Client: The site features a tryptophan on a strand of the target, a head-tail adaptor protein from Conchiformibius.

The target sequence is MEKTMLHAGNLSCRIEIHRQTESEDAAGATVQDWAVFLRLWASIHHVRQTGGVESIQAGKLAESPRLTVRVRFTEKINHGMRVHYRGERYNILTVQPDYLKREYTELLCEKTE

The starting minibinder is PPPPPPEEEEEEDEGLPPEALLLTEEDVIELAKAAGLTAEYDRIWDSGNARAYRRFRRRLARRLNA

Consultant: That is the target's Trp41, in a site that also includes Arg14, Arg39, Arg72 and Lys76. All structures here, and all verdicts on binding, are computed rather than measured.

Client: Take arginine in place of the binder's Leu22, which makes a backbone hydrogen bond to target Arg72, and aspartate in place of Glu25, which rests against target Leu40. How does that look?

Consultant: Promising: predicted binding improves, and this becomes the parent, the design to beat. The pose shifts, and binder residues 21 to 23 lose their backbone bonds to Arg72. Asp25 keeps Leu40, forms a salt bridge with Arg72 and hydrogen-bonds to the target's Trp41 backbone. The shorter acid probably fits better, though neither mutation is tested alone.

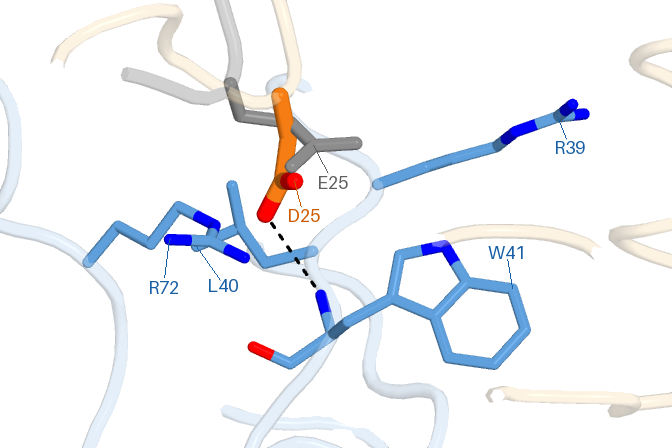
Aspartate in place of Glu25 near target Arg39, Leu40, Trp41 and Arg72, with the old side chain gray, the new one orange and target residues blue. In every panel, a dashed line is a polar contact in that particular model; the description keeps to bonds found in a majority of the models.

Client: Now arginine in place of that Asp25, and methionine in place of Trp45, which lies against target Arg14, Arg39, Leu40 and Trp41. Does this improve on the parent?

Consultant: No, predicted binding declines steeply, and no reliable pose emerges. Arginine would confront Arg72 with a like charge, and methionine lacks the broad ring; either could be responsible.

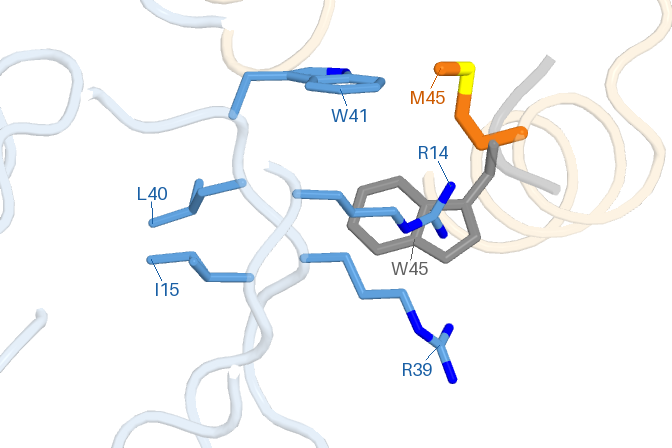
Methionine in place of Trp45, with target Arg14, Ile15, Arg39, Leu40 and Trp41.

Client: Consider methionine in place of Thr24, which grazes target Phe73, and tyrosine in place of Trp45. I claim this binds about as well as the parent. True or false?

Consultant: False; it is predicted to bind worse. Met24 only skims the target. Tyr45 gains a hydrogen bond to the target's Ile15 backbone but loses Leu40, while binder Asp25 loses its bond to Trp41. The smaller ring may fill the site less well, though Met24 could contribute.

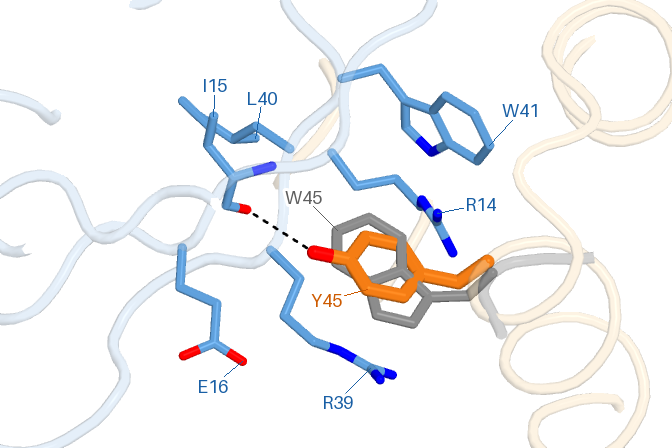
Tyrosine in place of Trp45, with target Arg14, Ile15, Glu16, Arg39, Leu40 and Trp41.

Client: Any penalty from tyrosine in place of Leu23, which brushes target Arg72, and serine in place of Asp46, which makes a backbone hydrogen bond to target Arg14?

Consultant: Yes, a predicted penalty. Ser46 keeps that bond, Tyr23 finds no lasting partner, and binder Ile44 slips off target Trp41. The cost can't be assigned to either mutation.

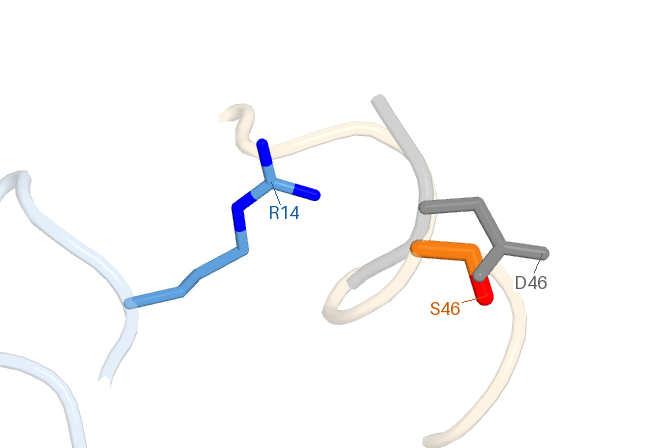
Serine in place of Asp46, beside target Arg14.

Client: How does lysine in place of that same Asp46 look, on its own?

Consultant: Unremarkable, with predicted binding about unchanged, so the parent stays. The backbone bond to Arg14 survives charge reversal, suggesting this side chain matters little and pointing tentatively to Tyr23 in the previous design.

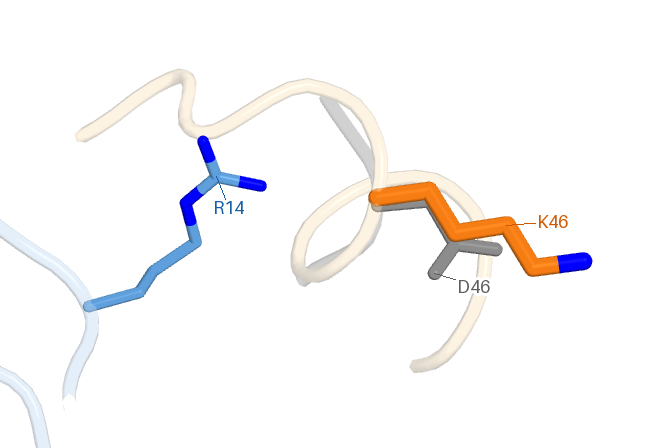
Lysine in place of Asp46, beside target Arg14.

Client: Does the design improve with alanine in place of both Pro6, which has no regular target contact, and Thr24, at the edge of target Phe73?

Consultant: Yes, predicted binding improves, and both mutations enter the parent. Neither alanine adds a contact, but binder Glu26 now lies against target Lys76. A smaller residue at 24 may let the adjoining helix settle, though Ala6 could play a part.

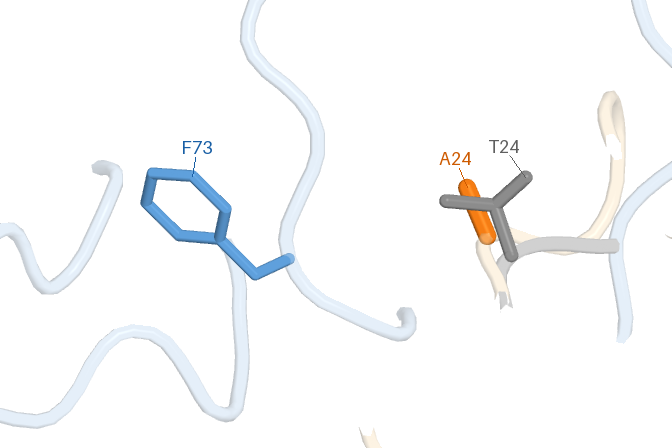
Alanine in place of Thr24, beside target Phe73.

Client: Take glutamate in place of both Pro3 and Pro5, loop residues with no lasting hold on the target. This and the parent bind about equally: true or false?

Consultant: True, as modelled, and the parent stands. Neither glutamate engages the target, so the added charge is presumably too remote to help.

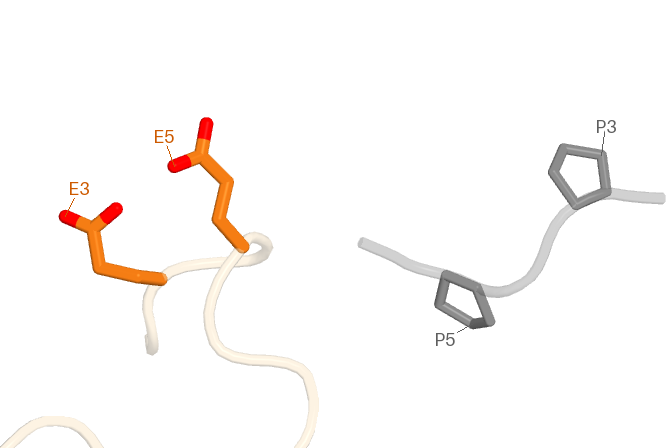
Glutamate in place of Pro3 and Pro5, with the old binder laid onto the new pose and no target residue near enough to draw.

Client: Any penalty from tryptophan in place of Asp25, the partner of target Arg72, and arginine in place of Tyr53, which leans on target Trp41?

Consultant: Yes, a heavy predicted penalty, with no dependable pose. Tryptophan brings bulk and cannot form the salt bridge, while arginine trades an aromatic contact for positive charge near a basic surface. Either might be enough.

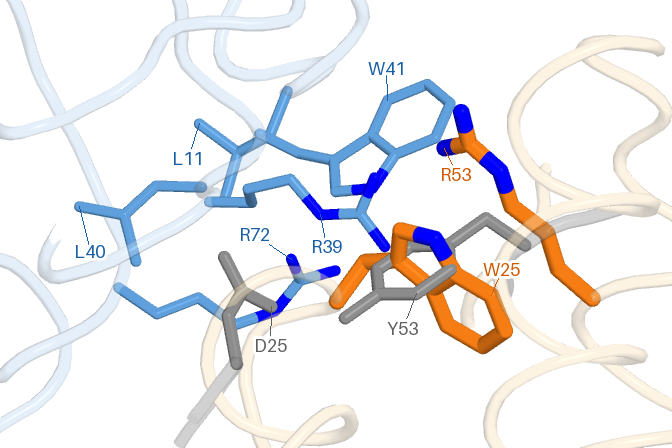
Tryptophan in place of Asp25 and arginine in place of Tyr53, laid onto the earlier design's pose, with target Leu11, Arg39, Leu40, Trp41 and Arg72.

Client: How about glutamate in place of Asp42, which forms a salt bridge with target Arg39?

Consultant: Predicted binding holds about level, so Asp42 stays. Glutamate makes the same bridge; the flexible arginine can probably accommodate either length.

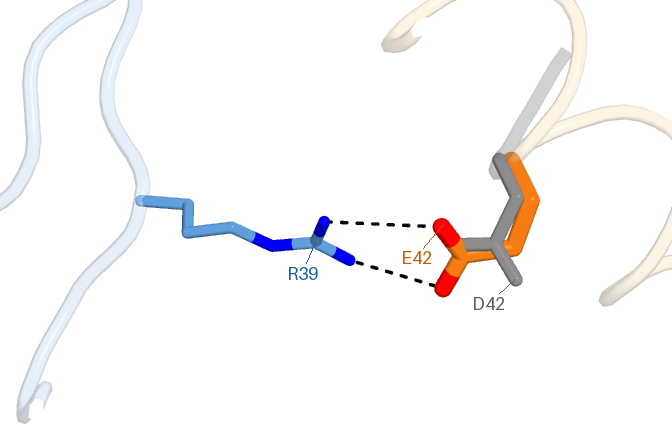
Glutamate in place of Asp42, beside target Arg39.

Client: Next is phenylalanine in place of the binder's Tyr41, which just reaches target Arg39, and aspartate in place of Ala50, which sits against target Ser12 and Trp41. Is that better than the parent?

Consultant: No, expected binding falls sharply, and the pose becomes uncertain. Pushing a carboxylate into alanine's snug spot seems the likelier cause, but the lost tyrosine hydroxyl can't be excluded.

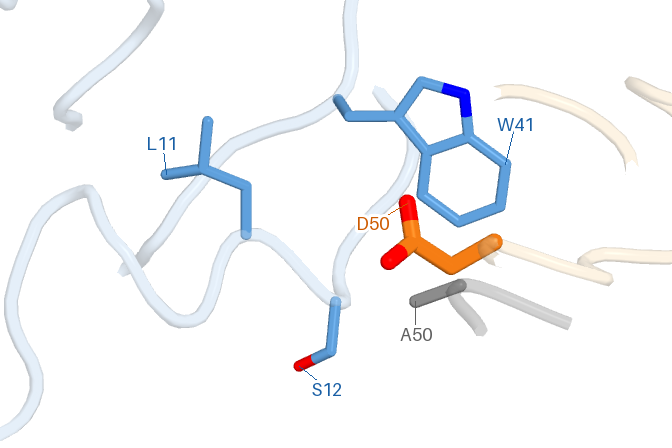
Aspartate in place of Ala50, with target Leu11, Ser12 and Trp41.

Client: Glu26 touches target Leu38 and Lys76 and hydrogen-bonds to Thr74. With leucine in place of Glu26, I claim binding is about equal. True or false?

Consultant: False; it is predicted to be far worse. Leucine still touches Leu38 and Lys76 but cannot bond to Thr74, so packing alone appears insufficient here.

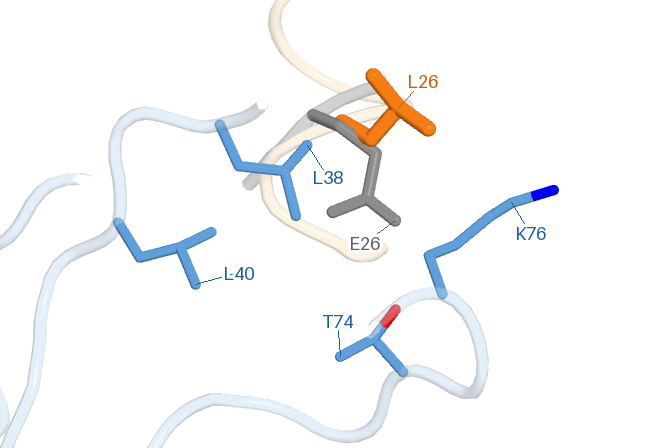
Leucine in place of Glu26, with target Leu38, Leu40, Thr74 and Lys76.

Client: Any penalty from glutamate in place of Ile29, which has no consistent target contact?

Consultant: None; it's a predicted bonus, and this becomes the parent. Glu29 forms a salt bridge with target Arg39, and binder Asp25 now also rests on target Trp41. An acid likely exploits a charge that isoleucine could not.

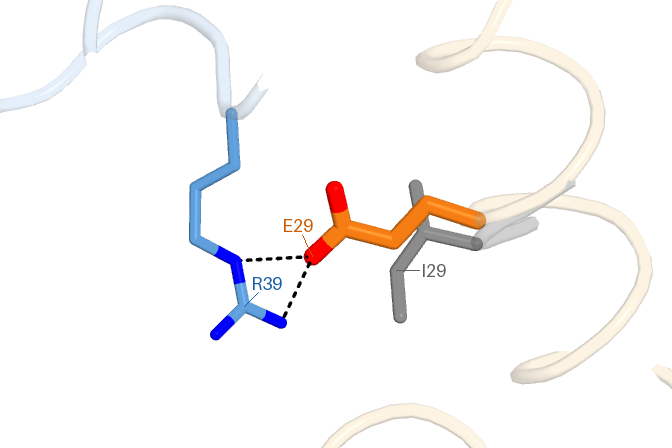
Glutamate in place of Ile29, beside target Arg39.

Client: How does lysine in place of Arg22 look, with isoleucine in place of Asn49? In this parent, Arg22 pairs with target Glu103 and Asn49 grazes target Trp41.

Consultant: Poor; predicted binding deteriorates greatly. Lys22 loses the salt bridge, Ile49 still only grazes Trp41, and binder Asp25 no longer rests on it. Arginine's reach may matter, or asparagine may support its loop's shape; this pair can't separate the two.

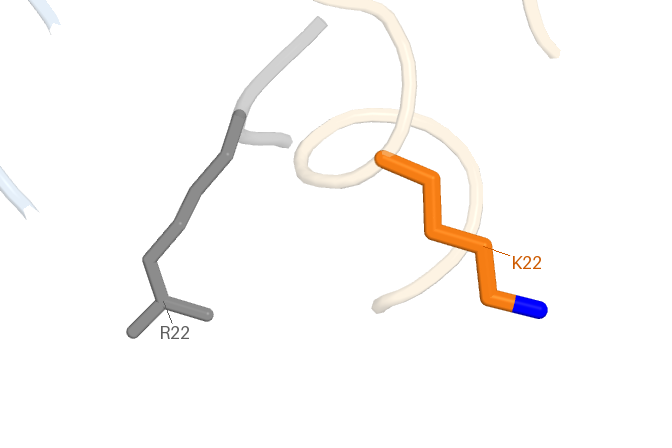
Lysine in place of Arg22, with the old binder laid onto the new pose and no target residue near enough to draw.

Client: Does leucine in place of Ala20, a helix residue with no settled target contact, improve on the parent?

Consultant: Yes, computed binding improves, and Leu20 is carried forward. It has no settled contact either, so the interface doesn't explain the gain.

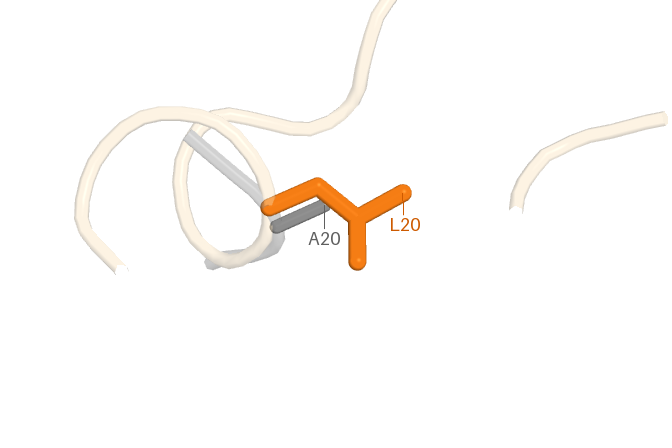
Leucine in place of Ala20, with no target residue near enough to draw.

Client: Take glutamate in place of Asp27, which pairs with target Lys76, and tryptophan in place of Arg57, which lies against target Arg72 despite their like charges. Binding stays about equal: true or false?

Consultant: False; the prediction is far worse. Trp57 still lies against Arg72, but Glu27 loses Lys76 and binder Asp25 loses its bridge to Arg72. Those broken pairs probably outweigh any relief from repulsion, though each mutation's share is unknown.

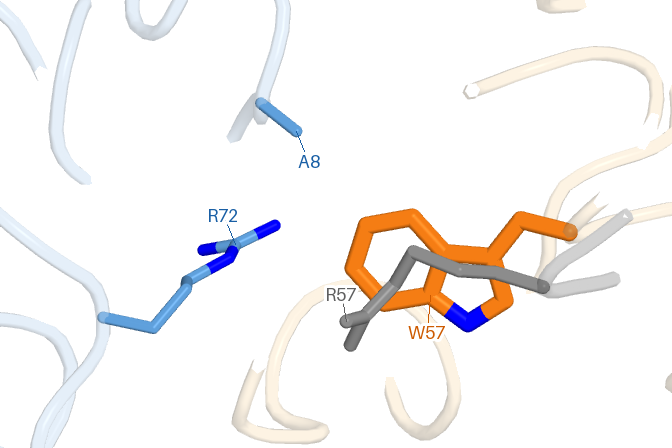
Tryptophan in place of Arg57, with target Ala8 and Arg72.

Client: Any penalty from glutamine in place of Glu26, the residue touching target Leu38, Thr74 and Lys76?

Consultant: None predicted, and no bonus either, so Glu26 stays. Glutamine lets go of Lys76 but keeps Leu38 and the bond to Thr74. Set beside leucine, this suggests the hydrogen bond matters more than the charge.

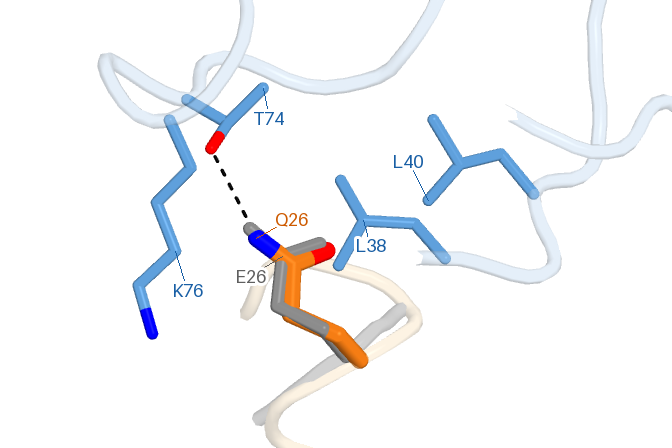
Glutamine in place of Glu26, with target Leu38, Leu40, Thr74 and Lys76.

Client: Which design is best overall?

Consultant: The one carrying Ala6, Leu20, Arg22, Ala24, Asp25 and Glu29. It has a confidently modelled interface and is predicted to bind far better than the start.

Its sequence is PPPPPAEEEEEEDEGLPPELLRLADEDVEELAKAAGLTAEYDRIWDSGNARAYRRFRRRLARRLNA

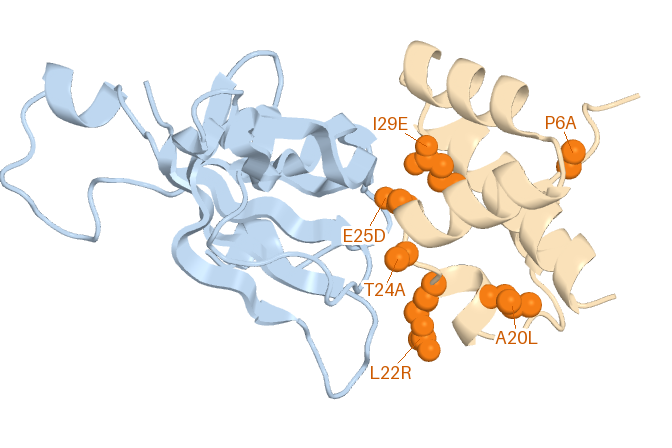
The whole final complex, with the target pale blue, the binder pale orange and side chains that differ from the start as orange spheres.

Client: What does this target want from a binder?

Consultant: The predictions favor acids facing its basic residues: binder Asp25 at Arg72, Asp27 at Lys76, and Glu29 plus either acid at 42 against Arg39. Position 26 needs a hydrogen-bonding side chain for target Thr74. Around target Trp41, they favor the binder's broad Trp45, small Ala50 and aromatic Tyr53, though that evidence comes from paired mutations. Position 46 appears to contribute through its backbone.

They disfavor leucine at 26 and give no reward for acids at 3 and 5. Less certainly, they argue against a bulky or positive residue at 25, a smaller one at 45, charge at 50, and replacing Arg22 or Arg57.